User: The target is a nuclear transport factor 2 family protein from Gammaproteobacteria: MELKDKIVALEARLRNAMLNADIGELDALLADDLLFTNHLGQLQSKQDDIQAHRSGLLTISSLELADLTIKPLGDIAIVTVQADIQGTYAGQPANIVLRFTRIWAKQGDEFQVAAAHASALA

The starting minibinder is: MRERPYKTPEEYRAAIPSLFLWLLAFSPPELEAAIRRLRAAVTADPNADAAELRRRFRRALGELPPEERRALRGFQRVFLRYVRGFERAAR

Backbone model:
Amino acid sequence: MELKDKIVALEARLRNAMLNADIGELDALLADDLLFTNHLGQLQSKQDDIQAHRSGLLTISSLELADLTIKPLGDIAIVTVQADIQGTYAGQPANIVLRFTRIWAKQGDEFQVAAAHASALA
Amino acid sequence: MRERPYKTPEEYRAAIPSLFLWLLAFSPPELEAAIRRLRAAVTADPNADAAELRRRFRRALGELPPEERRALRGFQRVFLRYVRGFERAAR
């Protein structure tokens, strides 16, 4: 399987993990030392990101990816992708459109997100 | 070519309060009251124009303790970008 095909599959797993608040999958896909600047301008750890999903207050009902671009660079792959997100926070509509840049890095036999930056599109 | 996600003033009016809900989801509990106060300020008048939205946000932010203002500095930039989008759509 070519690296681009593997990264496409990993991006789909990550989408599904976020959509379903699948903490085990998030734990598997995110590096323990993740460097993440989120779409609100905050620096976040892996644990901060997982806690947002674990709280049960944020519910994602639709997460559609568009414009996926993959740049393989040896043992890493750089991804950019648009995410159209519909959901609720504590029962209130909380829709947003984001653009992610993610760095997937090989950790042993598996790739994990080592770094990410999100922008809220306006 | 990628387009902006929102085109009408109405779309921005819906998008702006959502930013605060996402901020609540990803912020530590210590910031919850501050974030709710900021959201209340910008949603109090459903007919507010861009200038009023900026004024309400900046006033509410200025009333927060310095440590909370610092923690929300990155979000302020995101909020003001959305208000600029709203202003463009309303012209």
């Amino acid at each position: 399987m070519e690296l681009k095909d593997k990264i496409v599959a990993l991006e789909a797993r990550l989408r599904n993990a976020m959509l379903n608040a699948d903490i085990g999958e998030l734990d598997a896909l995110l590096a323990d030392d993740l460097l993440f600047t989120n779409h609100l301008g905050q620096l976040q750890s892996k644990q901060d990101d997982i806690q947002a999903h674990r709280s049960g207050l944020l519910t994602i009902s639709s997460l559609e990816l568009a414009d996926l671009t993959i740049k393989p660079l040896g043992d890493i792959a750089i991804v950019t992708v648009q995410a159209d997100i519909q959901g609720t926070y504590a029962g209130q509509p909380a829709n947003i459109v984001l653009r992610f840049t993610r760095i997937w890095a090989k950790q042993g036999d598996e790739f994990q997100v080592a770094a990410a930056h999100a922008s809220a599109l306006a | 070519m990628r387009e902006r996600p929102y085109k009408t003033p109405e779309e921005y009016r819906a998008a702006i309060p959502s930013l605060f809900l996402w901020l609540l989801a990803f912020s530590p509990p210590e910031l919850e009251a501050a974030i709710r106060r900021l959201r209340a300020a910008v949603t109090a008048d459903p007919n507010a124009d861009a200038a009023e939205l900026r004024r309400r946000f900046r006033r509410a932010l200025g009333e927060l303790p310095p440590e909370e203002r610092r923690a929300l500095r990155g979000f302020q930039r995101v909020f003001l970008r959305y208000v600029r989008g709203f202003e463009r759509a309303a012209r």

Where do they meet?

Expert: Binder helix 1 lies against a largely nonpolar surface that includes target L40, L58, I85, Y89, A94 and I96. Helix 4 reaches target L40 and the chain's end, A120 to A122, where the binder's N-terminal loop also rests. All structures and binding effects here are model predictions, so experiments might show something different.

User: True or false: F26L with R81L changes predicted binding very little.

Expert: True, so the starting sequence remains the working design. On helix 1, F26 packs against target H39, Q44, A52 and L58, whereas leucine touches L40. On helix 4, R81L trades a hydrogen bond to the target's A120 backbone for packing on A122. The new nonpolar contacts may offset the losses.

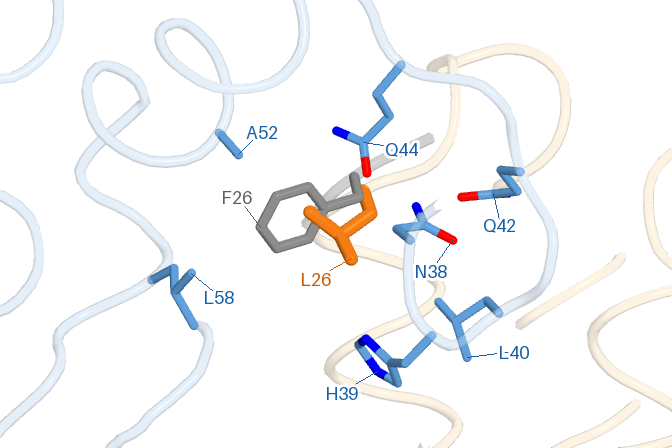
F26L near target H39, L40, Q44 and L58, with the old side chain gray, the new one orange and target residues blue. Each close-up shows one of several predicted models, with close polar atoms joined by dashes; the discussion ignores those that don't recur across predictions.

User: Tell me what L21P, S27N and E32S do to predicted affinity.

Expert: They lower it sharply, leaving no reliable placement. Binder L21 normally packs on target Y89, Q92 and A94, S27 hydrogen-bonds to target Q42, and E32 has no lasting contact. Proline can strain a helix, but this round cannot separate the substitutions.

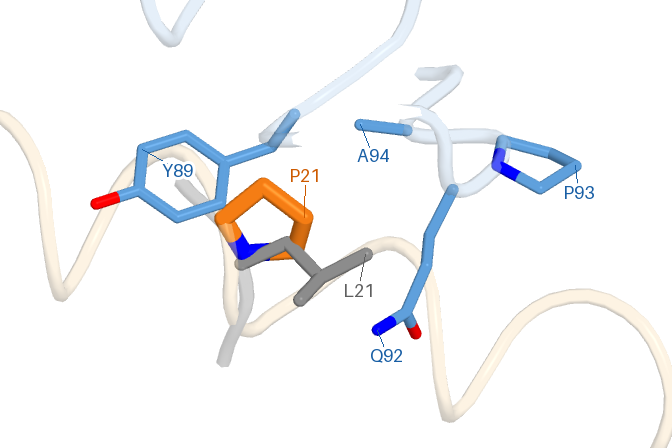
L21P overlaid on the earlier pose, near target Y89, Q92 and A94.

User: How do L21F, W22F and Y82L affect the computed favourability of binding?

Expert: It drops steeply, and the binding mode becomes uncertain. Binder W22 sits among target L58, I85, A94 and I96 and hydrogen-bonds to the A94 backbone. Binder Y82 covers target A120 to A122 and bonds to the L121 backbone. Neither replacement has a side-chain donor, and position 21 gains bulk too.

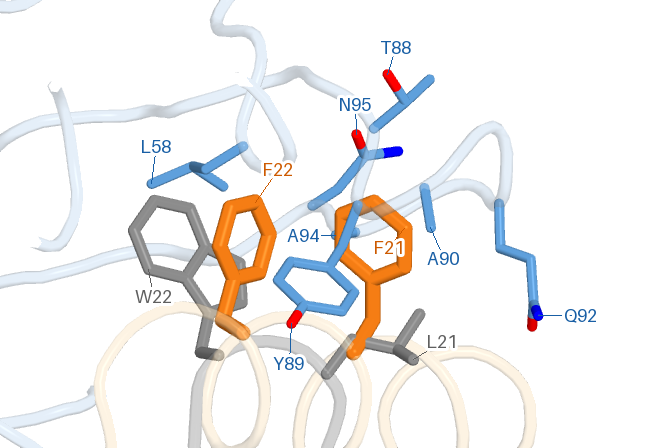
W22F and L21F overlaid on the earlier pose, near target L58, Y89 and A94.

User: Do S18P and F26Y compromise predicted binding relative to the working design?

Expert: Yes, severely, and no dependable complex emerges. Binder S18 rests on target A94 from within helix 1, where proline could disturb the backbone. Tyrosine adds a hydroxyl to a ring already packed against target H39 and L58. Either could be responsible.

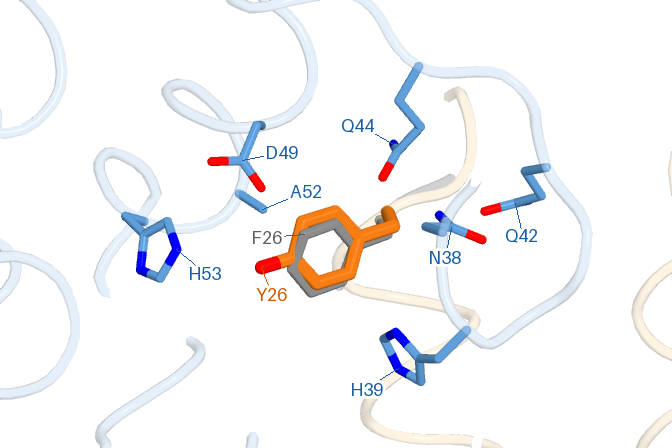
F26Y overlaid on the earlier pose, near target H39, Q44 and A52.

User: Is modelled binding impaired by W22F with G74R?

Expert: Yes, badly, with no clear docking position. W22F shrinks the ring beside target I85 and I96 and removes its donor. Binder G74, on helix 4, only grazes target L40 and G41, so there may be little room for a long, charged arginine.

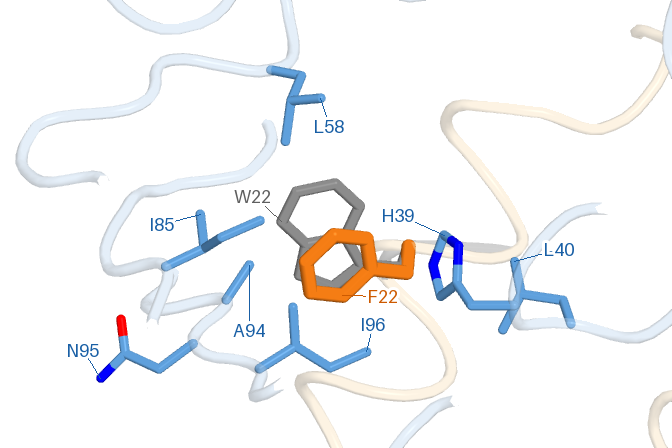
W22F overlaid on the earlier pose, near target L58, I85 and I96.

User: True or false: P5E, F26I and R36T leave predicted binding almost unchanged.

Expert: False; it deteriorates greatly, and the placement is unresolved. Glutamate puts a charge where binder P5 packs on nonpolar target V97, L121 and A122. Isoleucine replaces the flat ring at 26 with a beta-branched side chain, while binder R36 only brushes target Y89. The first two are plausible causes.

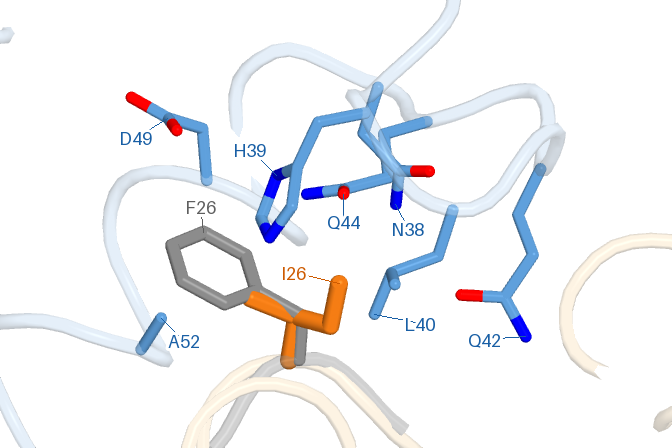
F26I near target H39, L40 and Q44.

User: What do R4N, W22Y and R39A do to expected affinity?

Expert: They lower it considerably. Binder position 4 loses its packing on target A122, and position 39, on helix 2, loses its hydrogen bond to target Q92. Tyrosine at 22 keeps the bond to the target's A94 backbone but shifts from I85 toward H39 and L40. Binder A25 also leaves target L58, so the damage may be distributed.

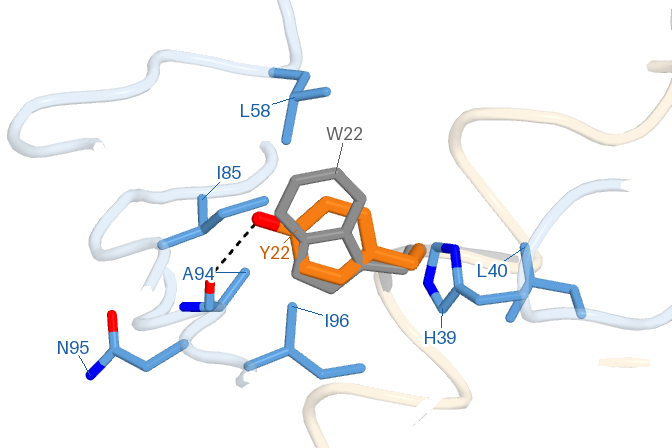
W22Y near target H39, L40, I85 and A94.

User: What happens to the computed favourability of binding with F26I, N47R and D49S?

Expert: It goes down. Isoleucine exchanges the ring's broad contacts for target L40, while binder loop positions 47 and 49 stay off the interface. Helix 1 gains packing on target P93 and I96, but binder W22 and S27 lose their hydrogen bonds to target A94 and Q42, suggesting a less suitable seating.

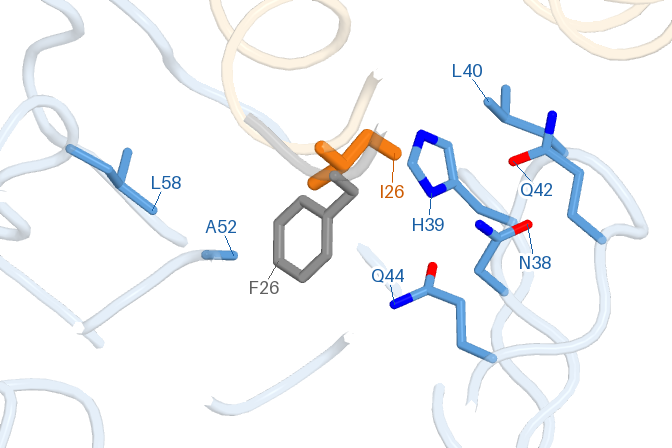
F26I near target H39, L40, Q44 and L58.

User: Do R4F, F26W and F75A compromise modelled binding?

Expert: Yes, heavily; the binder has no convincing position. Binder F75 packs on target L40 and shares a backbone hydrogen bond with it, and alanine offers far less nonpolar surface. Tryptophan may crowd position 26, and R4F alters the loop beside target A122. Their shares are unknown.

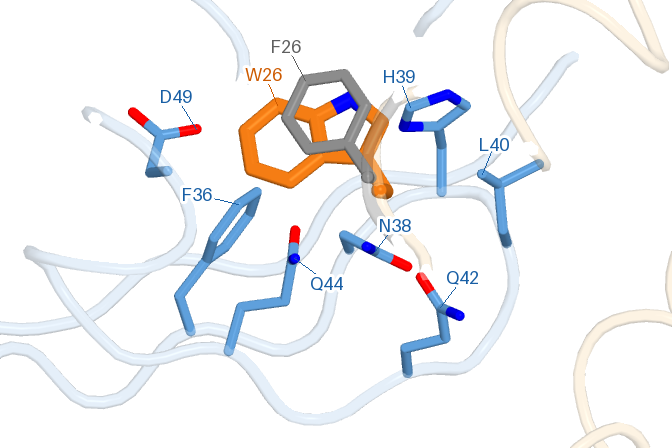
F26W overlaid on the earlier pose, near target N38, H39 and Q44.

User: Is predicted binding impaired by L23A with L53M?

Expert: Not at all; it is enhanced, and this becomes the working design. Alanine at 23 still packs on target L40, while position 53, on helix 3, stays away from the target. Binder S18 gains packing on target N95 and F26 a backbone hydrogen bond to target N38, although F75 loses its backbone bond to L40 and V78 its packing there. The smaller side chain may let helix 1 settle differently, but methionine could contribute through the fold.

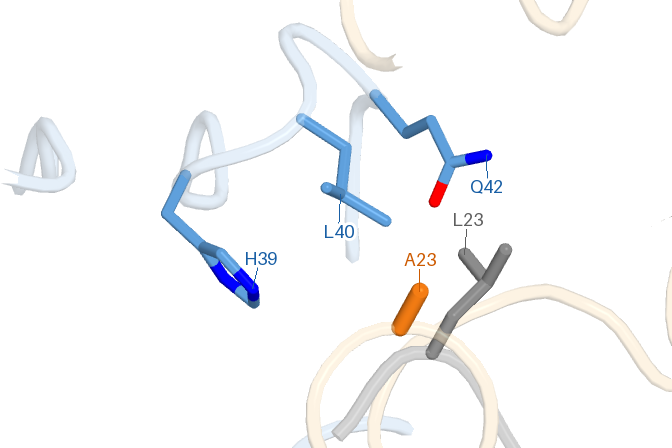
L23A near target H39, L40 and Q42.

User: True or false: against this working design, L21V, A23E and A25G barely change predicted binding.

Expert: False; it deteriorates greatly. Valine at 21 exchanges target Y89 for P93, and glycine at 25 all but loses Y89 too. Glutamate at 23 places a charge against nonpolar target L40. The hydrogen bonds from binder W22 to target A94 and F26 to target N38 disappear, consistent with a loosened helix 1.

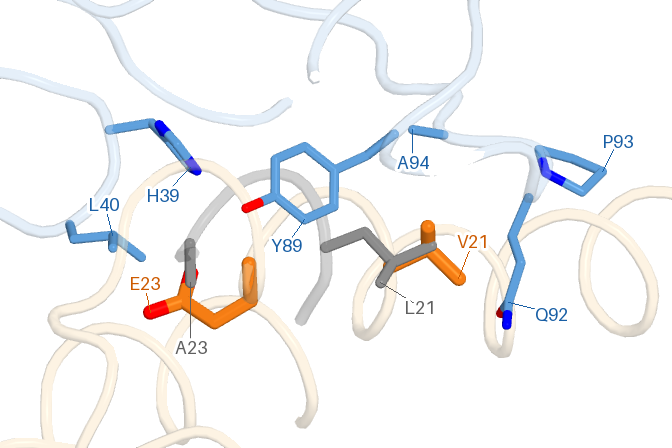
L21V and A23E near target L40, Y89 and A94.

User: Tell me what Y6E, R39K and R81N do to predicted affinity.

Expert: They lower it. Binder position 6 stops packing on target A122, lysine at 39 loses the hydrogen bond to target Q92, and the shorter asparagine at 81 loses the one to target A120. Binder R4 and K7 gain bonds to the target's A122 backbone, apparently too little compensation, as P5 slips off target V97 and L121.

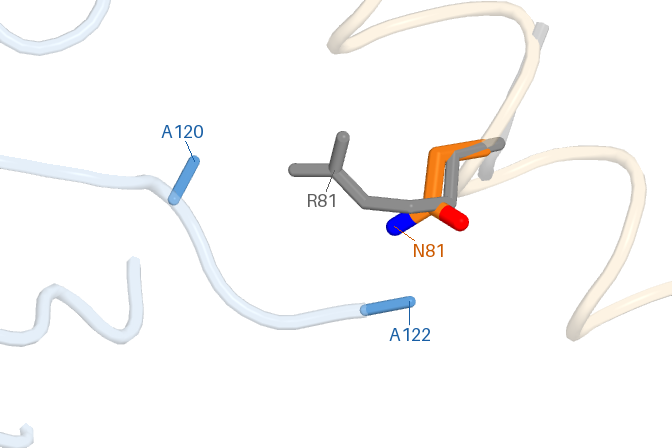
R81N near target A120 and A122.

User: How is the computed favourability of binding affected by P5R with Y82L?

Expert: It falls a long way, with no trustworthy arrangement. Both binder residues normally cover target L121 and A122. Arginine replaces a compact, rigid proline with a flexible charge, and leucine lacks tyrosine's ring and hydroxyl, so this patch probably suffers from both sides.

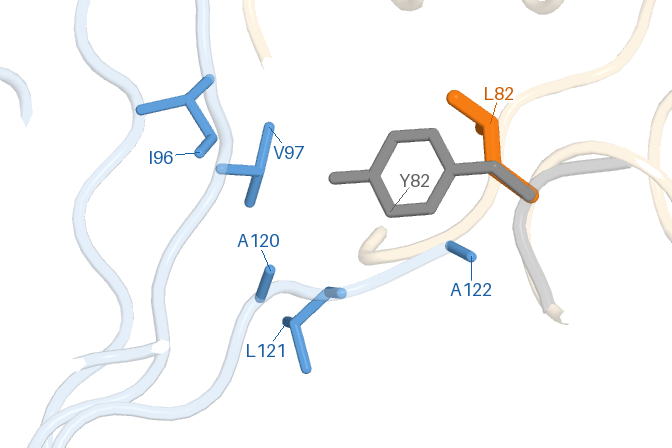
Y82L overlaid on the earlier pose, near target A120, L121 and A122.

User: Do M1L, P5S and A25E compromise expected binding?

Expert: Yes, severely, and the complex is poorly defined. Binder M1 has no stable contact, but P5 packs on target V97, L121 and A122, and A25 on target Y89. Polar serine and charged glutamate seem ill suited to those surfaces.

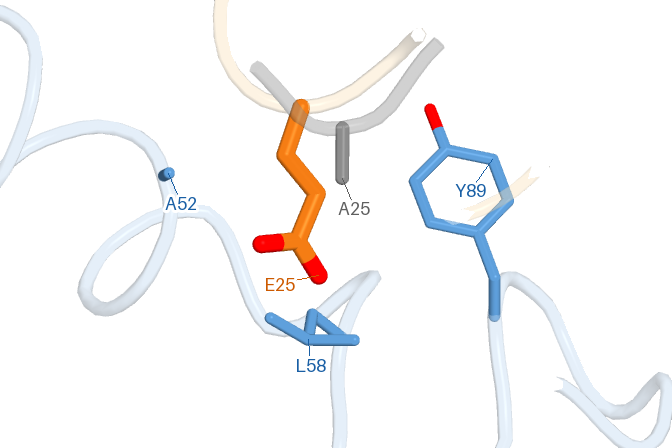
A25E overlaid on the earlier pose, near target A52, L58 and Y89.

User: Is modelled binding impaired by R2K, V78I and Y82L?

Expert: Yes, greatly, and the binder docks differently. Position 2 moves away from target R99, a like charge, and isoleucine at 78 lands on target L57 and A90. Position 82 loses its hold on target A120 to A122. Y82L has now accompanied a large predicted loss with different partners, suggesting the tyrosine helps fix the orientation.

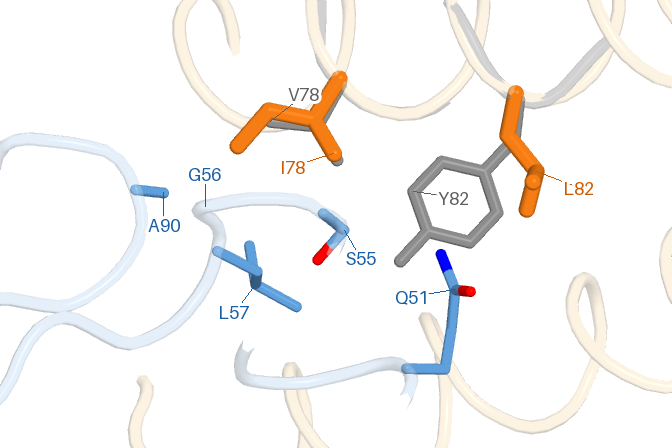
Y82L and V78I, with the old binder overlaid on the new pose, near target L57 and A90.

User: True or false: W22F with R39M changes predicted binding very little.

Expert: True, and the working design stays as it is. Phenylalanine keeps the packing on target L58, I85, A94 and I96 and adds N95, despite losing the hydrogen bond to A94. Methionine gives up the bond to target Q92. Neither bond appears essential here, which suggests that nonpolar aromatic packing is the main job of binder position 22.

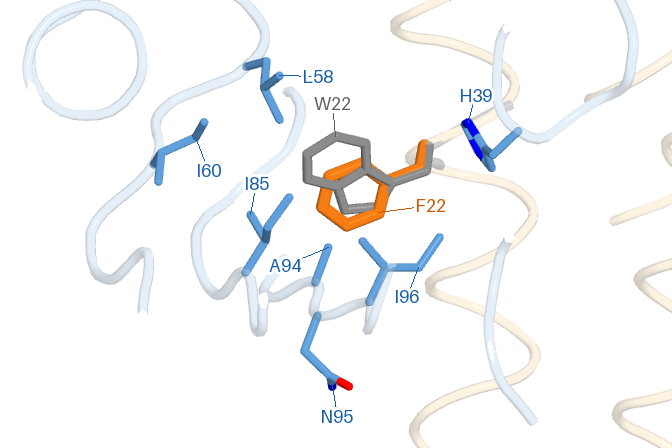
W22F near target L58, I85, A94 and I96.

User: What do W22F and G74R do to predicted affinity in the current working design?

Expert: They lower it sharply, again leaving the placement uncertain. Since W22F is tolerated alongside R39M, suspicion falls on G74R, though it is never tested alone. Arginine may obstruct the close approach of binder helix 4 to target L40.

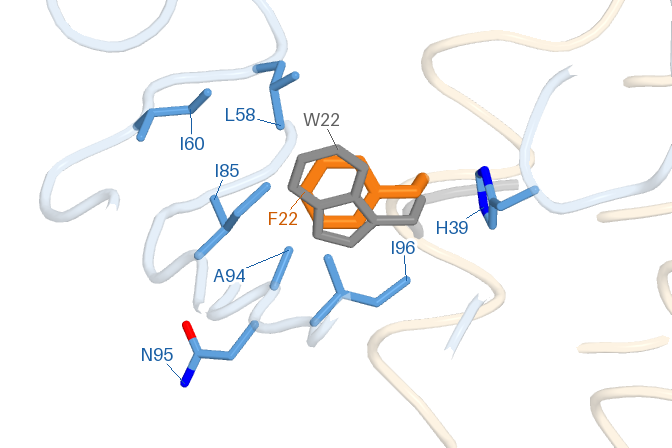
W22F overlaid on the earlier pose, near target L58, I85 and I96.

User: How do L21P, F26L and R36E affect the computed favourability of binding?

Expert: It goes up, and all three enter the working design. Proline at 21 leaves target Y89 and Q92 and packs on P93 and A94. Leucine at 26 packs on target N38 and L40, giving up the ring's contacts and the backbone bond to N38. Binder W22 gains target H39, while A23 loses its packing on target L40 and S27 its bond to target Q42. Position 36 has no steady contact either way.

The contacts do not single out a cause. L21P accompanies a large predicted loss earlier and F26L a tie, so their context seems to matter.

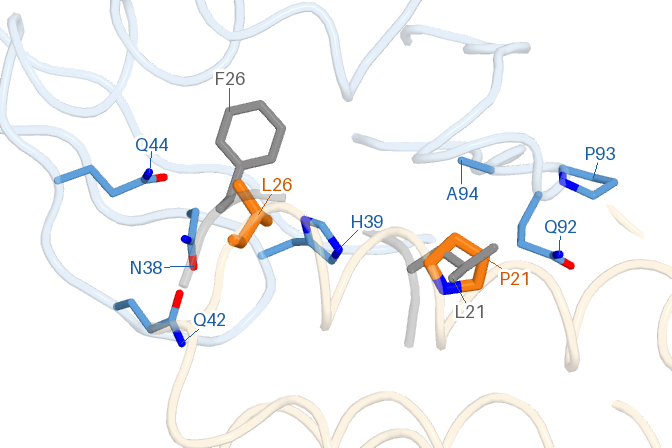
F26L and L21P near target N38, H39, P93 and A94.

User: Do A23P, R39S and F75L compromise predicted binding relative to that working design?

Expert: Yes, severely, with no credible binding mode. Proline at 23 could distort helix 1 beside target L40, leucine at 75 removes the ring packed on that same residue, and serine at 39 is probably too short to reach target Q92. Given the tie with R39M, the first two are likelier causes.

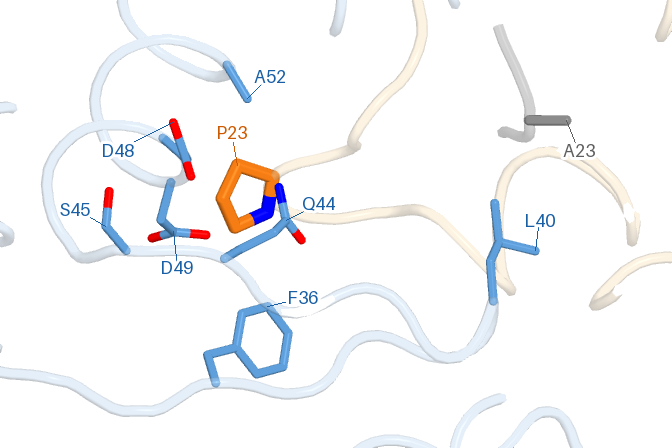
A23P overlaid on the earlier pose, near target L40, Q44 and A52.

User: Which design is best overall, and what does this target want?

Expert: The best carries L21P, L23A, F26L, R36E and L53M, and is predicted to bind better than the start, with a confidently modelled interface: MRERPYKTPEEYRAAIPSLFPWALALSPPELEAAIERLRAAVTADPNADAAEMRRRFRRALGELPPEERRALRGFQRVFLRYVRGFERAAR

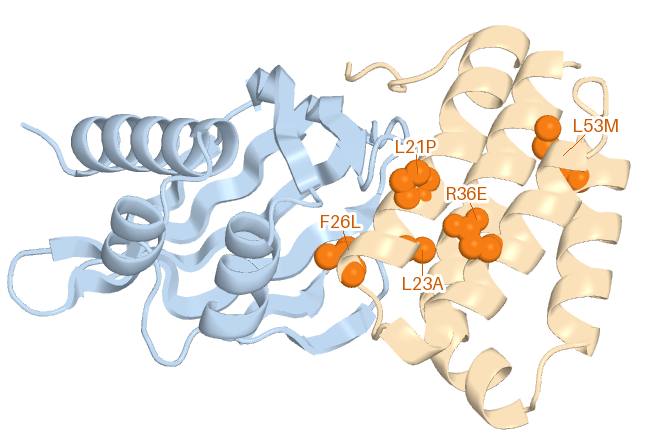
The final complex, with the target pale blue, the binder pale orange and side chains that differ from the start as orange spheres.

The predictions favor a mostly nonpolar interface, though every round combines substitutions, so single-position preferences are inferences. Binder position 22 suits tryptophan or phenylalanine against target L58, I85, A94 and I96. Binder L24 and A25 cover target Y89, and proline at 21 can fit against target P93 and A94. Around target L40, the favored arrangement is a small alanine at binder position 23, leucine at 26, phenylalanine at 75 and glycine at 74. At the target's chain end, the predictions favor keeping binder P5 and Y82, with R81 supplying a further hydrogen bond.

They argue against polar or charged replacements at binder positions 5 and 25, glutamate at 23, proline at 18 or 23, isoleucine or larger rings at 26, arginine at 74, and the loss of the aromatic rings at 75 and 82.